Shaping a nanobody against an ester cyclase

The target is an ester cyclase from the Terrabacteria group, possibly a single domain of a larger protein. The site combines a proline-rich stretch leading into a short helix, a methionine-bearing loop and the C-terminal tail. The structures here are computed, and each sequence change is judged from the modelled interface, with nothing measured.

Target sequence: MDAHRNKQNLQRLYDEVMNDHRVDAADELITPDRPDHDPNLPPEFTEGREGFKRLFEMFIEAFPDLSFRNEHMVAEGDLVAAHSLMRGTHRGAFMGIPPTGRSFSVYASDVCRFTDDGLISEHWGVFDMGSLMGQLGVSPPDRA

Starting nanobody: EVQLVESGGGLVQAGGSLRLSCVASGITHTLFLMAWYRQPPGNERDWVATIFVAMRYLADSVKGRFTVSRDNAKNTLYLQMNSLEPEDTATYYCWDLTLDIWGQGTLVTVSS

This is the structural model for those sequences.
Amino acid sequence: MDAHRNKQNLQRLYDEVMNDHRVDAADELITPDRPDHDPNLPPEFTEGREGFKRLFEMFIEAFPDLSFRNEHMVAEGDLVAAHSLMRGTHRGAFMGIPPTGRSFSVYASDVCRFTDDGLISEHWGVFDMGSLMGQLGVSPPDRA
Amino acid sequence: EVQLVESGGGLVQAGGSLRLSCVASGITHTLFLMAWYRQPPGNERDWVATIFVAMRYLADSVKGRFTVSRDNAKNTLYLQMNSLEPEDTATYYCWDLTLDIWGQGTLVTVSS
């Protein structure tokens, strides 16, 4: 187990996929069946590597300048946790909401489990969706 | 083949209410990410509401007057429209954002 290598591989995901928007680079970084435990996402975005790609394609379409800056990254065992600053400008439709032209800056947290070969095999994450939507000028949601 | 069919439109006087339905046929999954849009005569489509899992986002122009809901057992999305104003006159469409499919729309006319 190599915590330093796992941290480097998570940084590579941020650099190549999440910041350079090379979504297919995820094929080299994430296992095909990676479960995602983000409580705010529907199943079509949490099921495997393809679910991750679908999620990021939706975000990139809405926020073509989407970027993440890692503020802290720590590792223990086969887990790496990152605390990052997520930014974008609303230039495409997001969840059907027309582009507002407004920018957002929110924190995100990602915890990733790694295989012995350094691939991401499981993910827990959250980001501040409420603050993101508020910064875009969208009124607070009603709950069912 | 998945299809969305809106119904419940019609002519109503200002201050009145209508309930629109959007029935999804051919879907084998739940309706997690759905939206209502409307197109006023001679204008572009405007966003009205989005359901994202448990969350219900509404445009400012309708917040407090409209509610959106989903009945998964019936594969149906609803738009409850209260305190209708002439400015609410439009063809209303539902949209499944995951599948990127639209219904054919239902006309709502609000008379003064």

Numbering runs sequentially along each chain, without an antibody scheme. At the start, binder L33, T50, F52, Y57 and L97 surround target M95, while CDR2 runs alongside the target's tail, P141 to A144. All substitutions are in the binder, and each mutant is made from and compared with the reference, the best design so far.

Judge the R56T+T98M mutant: does binding drop? Prediction: no, it climbs. T56 keeps the backbone pairing with target D142 and adds a hydrogen bond to that residue's backbone. M98 gives up threonine's hydrogen bond to target E44 but lies against both E44 and F45. Either change could explain the gain, and this mutant becomes the reference.

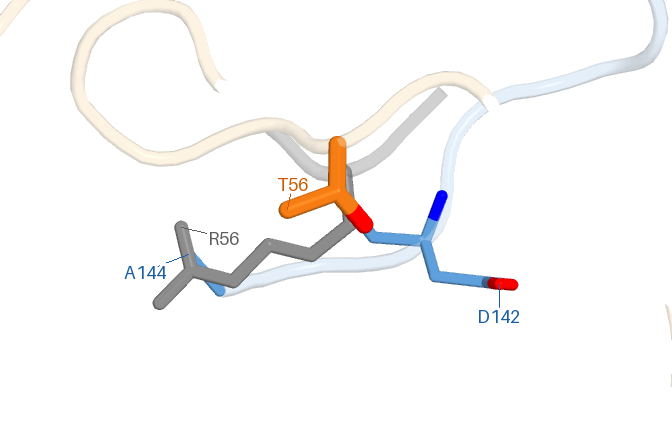
R56T beside D142 and A144, with the old side chain gray, the new one orange and target residues blue. Only one of the repeated predictions is pictured each time, with dashes for its possible hydrogen bonds; only those that persist from model to model count as bonds in the text.

Suppose you could order T50F+V53I: would it bind better or worse than the reference? Prediction: far worse, with no reliable placement on the target. In the reference, T50 hydrogen bonds to the backbone of target M95, and V53 touches target P42. Phenylalanine cannot make that bond and may be too bulky, though V53I could contribute.

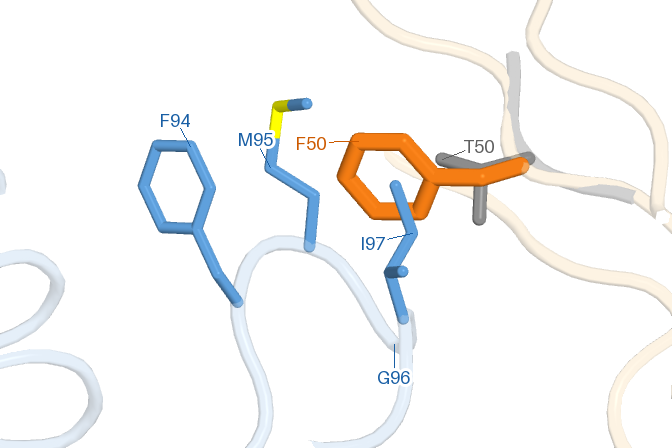
T50F laid onto the reference pose, near target M95, G96 and I97.

What is the likely effect of Y57L+L58R? Prediction: a large loss in binding. Y57 spans target M95, I97, M133, V138 and P141, whereas leucine reaches only M133 and P141. R58 gains a salt bridge to target D142, but binder T56 and K63 each lose a hydrogen bond to the tail. The charge pair apparently cannot offset these losses.

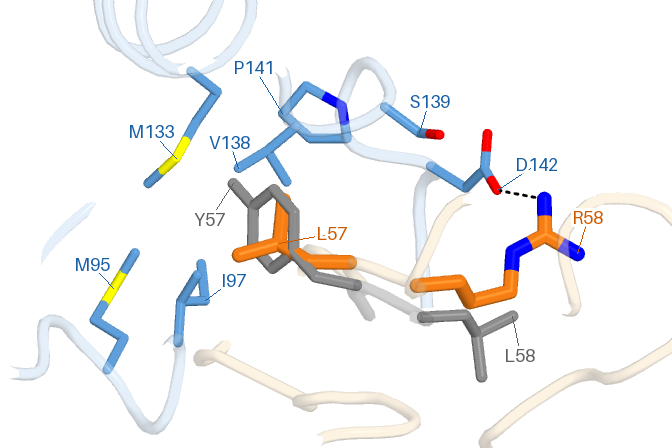
Y57L+L58R with target M95, M133, V138, P141 and D142.

Would swapping the reference for H29Y+T50V+Y57D improve binding? Prediction: no, a large setback, and the model cannot settle on a pose. H29 formerly touched target E44. Valine removes the hydroxyl at 50, and aspartate brings charge to the hydrophobic patch Y57 covered. Both are plausible causes.

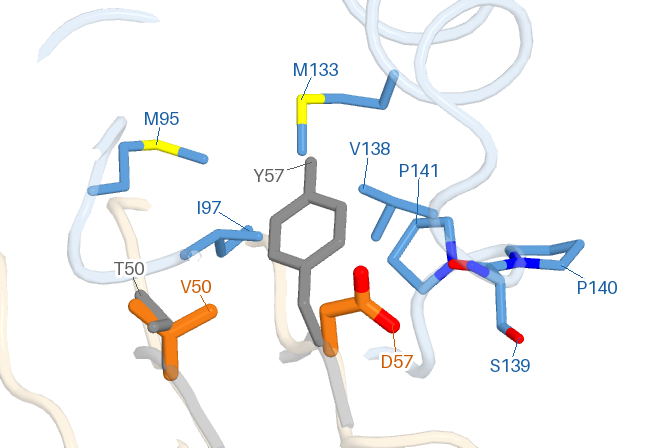
Y57D and T50V laid onto the reference pose, near target M95, M133, V138 and P141.

Does L33V+F52L improve binding, or is it a liability? Prediction: neither; it is about neutral. V33 still touches target M95. L52 only grazes M95 and M129, where phenylalanine rested on P42, F45 and M95. New contacts from binder T30 to target P42, and from binder F32 to target L41 and F45, may compensate.

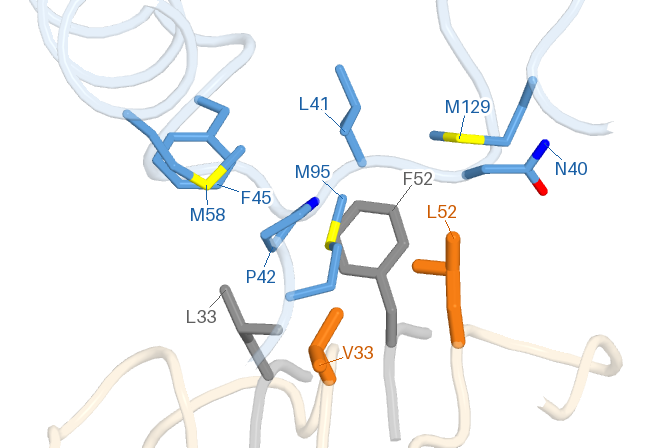
L33V+F52L among target P42, F45, M95 and M129.

True or false: T50M+Y57F+L97F binds less tightly than the reference. Prediction: true, by a wide margin, and the pose shifts. M50 loses the hydrogen bond to target M95 and touches target I97 instead. F57 retains only target M133 and V138, while F97 adds target F45. Losing the polar anchor at 50 may be what moves the binder.

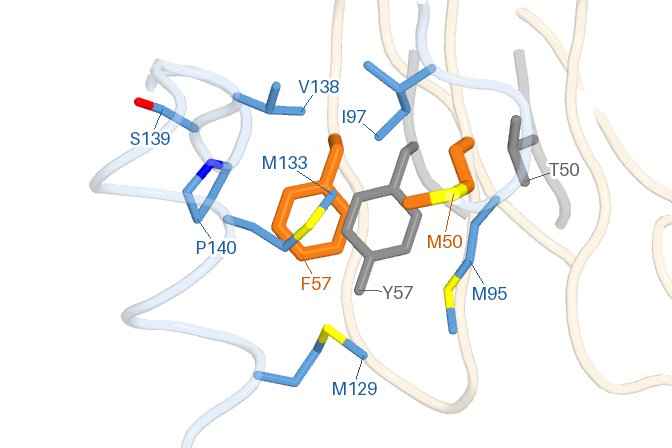
Y57F and T50M with target M95, I97, M133 and V138.

Consider T30E+F52A: does binding drop? Prediction: yes, it drops. T30 only brushed target E44, and E30 makes no lasting contact. Alanine at 52 loses target P42 and F45 and hardly reaches M95, probably leaving a hydrophobic gap.

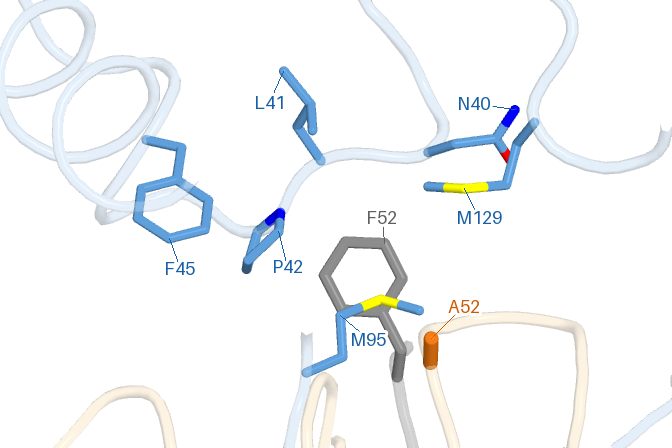
F52A facing target P42, F45 and M95.

Would F52G+M55Y bind better or worse than the reference? Prediction: worse. Y55 keeps methionine's contacts with target P141 and R143, but glycine abandons P42, F45 and M95. Alongside the alanine result, this suggests that position 52 needs some bulk.

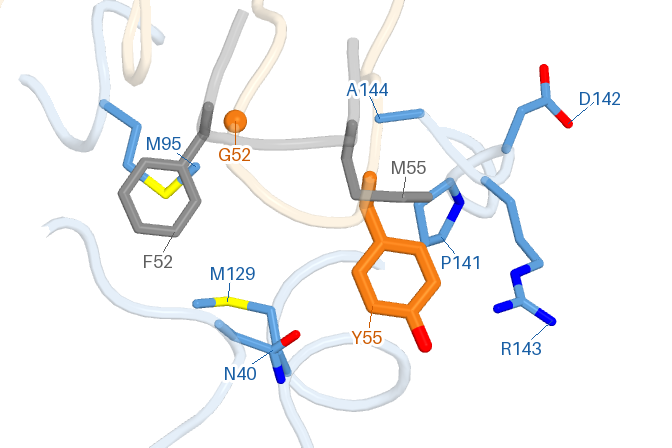
F52G+M55Y with target M95, P141, R143 and A144.

What is L33V+T50S likely to do? Prediction: no real change in binding. V33, S50 and binder L97 no longer pack against target M95, yet serine preserves the hydrogen bond to its backbone. This suggests that the small hydroxyl side chain matters more than threonine's methyl group.

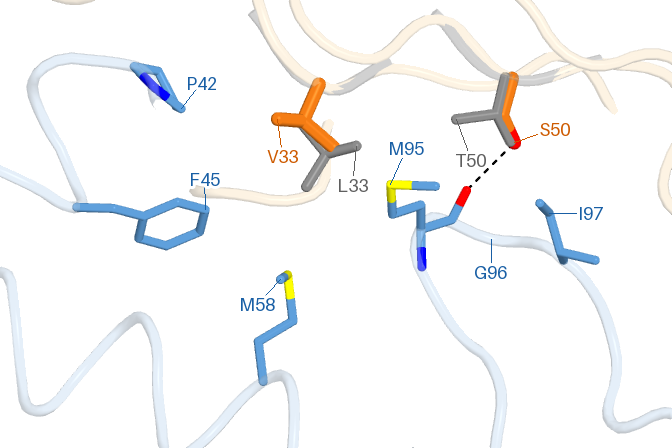
L33V+T50S near target P42, M95 and G96.

Would replacing the reference with F52W+L97H improve binding? Prediction: yes, an improvement. Tryptophan keeps phenylalanine's contacts, extends to target M58 and M129, and hydrogen bonds to the backbone of target N40. H97 leaves target M95 to rest on F45 and hydrogen bond to E44, a suitable partner for histidine. Neither substitution can be credited alone, and both enter the reference.

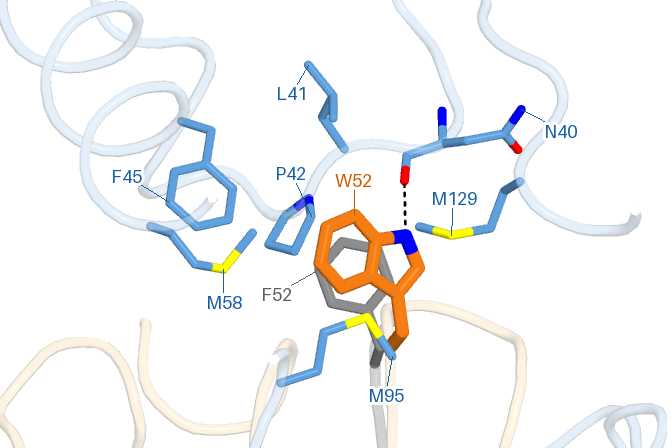
F52W among target N40, P42, F45, M58, M95 and M129.

Is T50E+A54M+L58I a help or a liability? Prediction: a severe liability, with no dependable pose. In the reference, A54 pairs backbones with target A144, and L58 skims the tail. Glutamate at 50 is the leading suspect, since it replaces the hydroxyl bonded to target M95 with a longer, charged group.

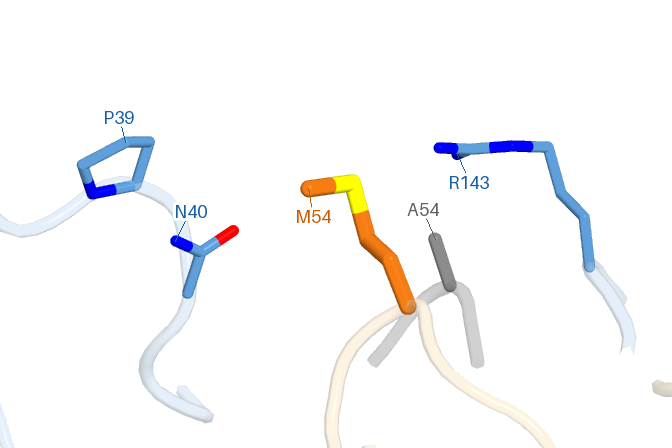
A54M laid onto the reference pose, near target P39, N40 and R143.

True or false: A54I+Y57W+M98Y binds less tightly than the reference. Prediction: false; binding is roughly equal. I54 keeps the backbone bond to target A144, and Y98 touches target E44 as methionine did. W57 covers tyrosine's patch and adds target M129, so a larger ring appears to fit.

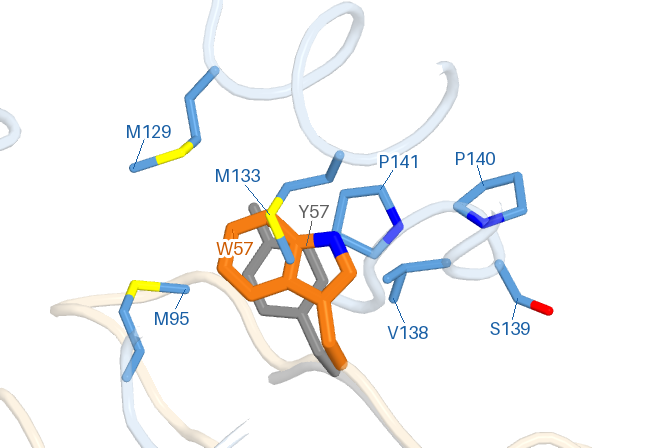
Y57W against target M95, M129, M133, V138 and P141.

Judge L33V+Y57I+M98Y: does binding drop? Prediction: yes, sharply. V33 keeps target P42 but loses F45 and M95, while Y98 touches target E44 and R54. I57 picks up target I97 but loses M95 and P141. L33V and M98Y have each appeared in neutral mutants, which points toward the missing ring at 57.

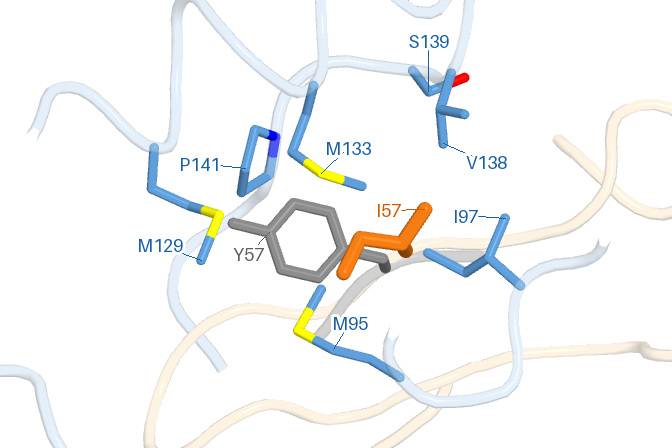
Y57I with target M95, I97, M133, V138 and P141.

If you ordered F32I+L58P, would it bind better or worse than the reference? Prediction: far worse. I32 still meets target P42 and P43, and P58 grazes the tail much as leucine did, so their own contacts explain little. Proline may distort the binder's strand, and binder K63 does lose its hydrogen bond to target P140.

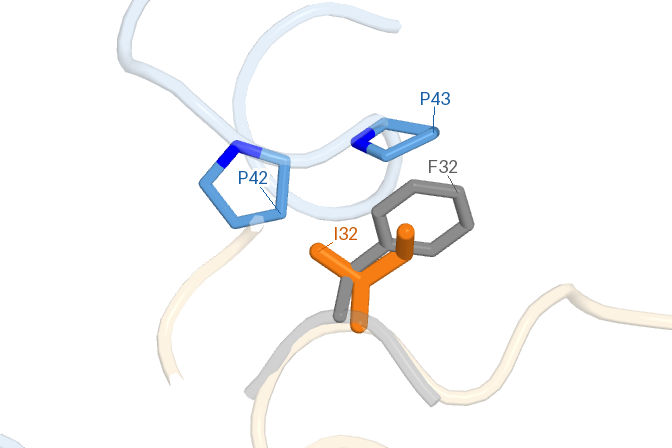
F32I beside target P42 and P43.

What is the likely effect of F32M+A54F+T56W? Prediction: a loss in binding. M32 keeps target P42 and P43. F54 loses the backbone bond to target A144, and W56 lies along the tail without threonine's hydrogen bonds to target D142. Two bulky rings together may pry the paired backbones apart.

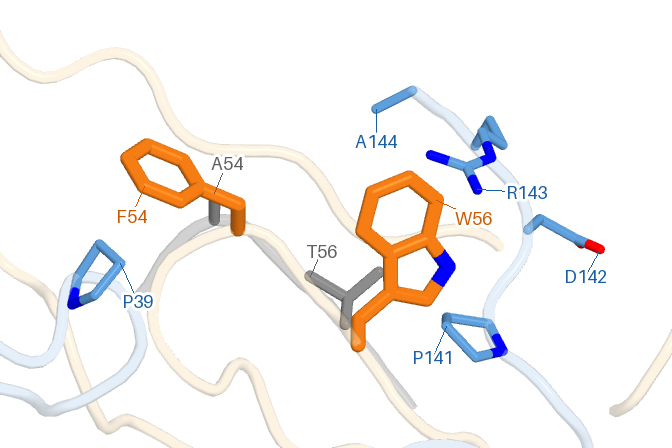
T56W and A54F near target P39, D142, R143 and A144.

Would swapping the reference for A54I+Y57F+M98F improve binding? Prediction: no, it is a lateral change. I54 again pairs with target A144, and F57 keeps all of tyrosine's contacts, suggesting that the hydroxyl is dispensable. F98 adds target P42 and F45, while binder H97 loses its hydrogen bond to target E44.

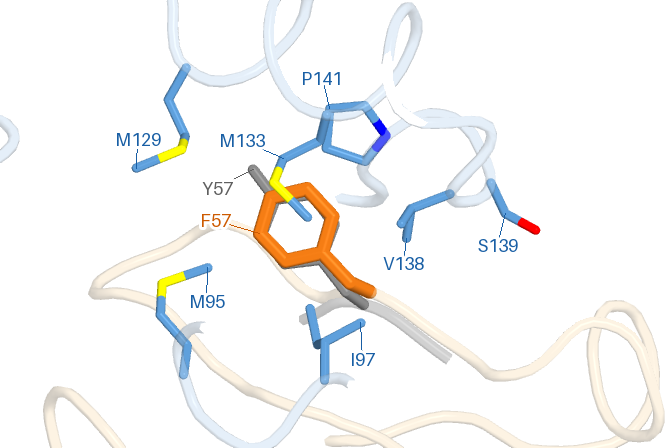
Y57F against target M95, M133, V138 and P141.

Does F32Y+M34A+W52F improve binding, or is it a liability? Prediction: it improves binding. Y32 rests on target P42 and P43 as phenylalanine did, and position 34 makes no steady contact before or after. F52 keeps target P42 and M95 but gives up tryptophan's wider reach, while binder Y57 regains target I97. The contacts do not explain the gain, although tryptophan is evidently not required. This mutant becomes the reference.

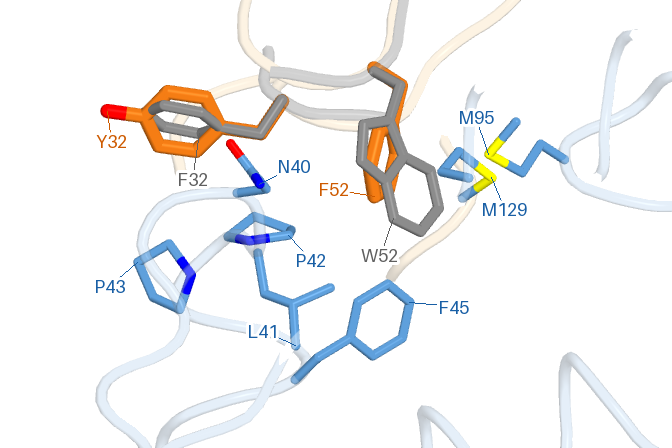
W52F and F32Y with target N40, P42, P43 and M95.

That last reference is the best design overall and is predicted to bind far better than the start. It carries F32Y+M34A+R56T+L97H+T98M, with position 52 back at phenylalanine.

Final sequence: EVQLVESGGGLVQAGGSLRLSCVASGITHTLYLAAWYRQPPGNERDWVATIFVAMTYLADSVKGRFTVSRDNAKNTLYLQMNSLEPEDTATYYCWDHMLDIWGQGTLVTVSS

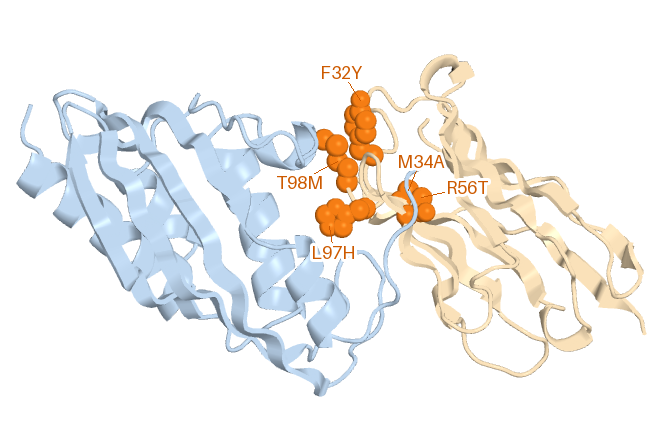
The final complex, with the target pale blue, the binder pale orange and side chains that differ from the start as orange spheres.

The predictions favor a binder that encloses target M95 and pairs with the tail. Position 50 suits threonine or serine, hydrogen bonded to the M95 backbone. Position 57 suits an aromatic ring across target M95, M133, V138 and P141, and position 52 a sizeable hydrophobic residue near target P42 and M95. Binder Y37 and W47, never varied, hold target G96 to P98.

Along the tail, the favored designs keep binder 54 and 56 paired with the backbones of target A144 and D142, with threonine at 56. The best also sets an aromatic ring at 32 against target P42 and P43, and histidine at 97 against target E44 and F45. Position 98 tolerates methionine or a ring.

Although every mutant combines substitutions, the predictions argue against losing the hydroxyl at 50 or the ring at 57, shrinking 52 to alanine or glycine, putting proline at 58, and placing bulky rings at both 54 and 56.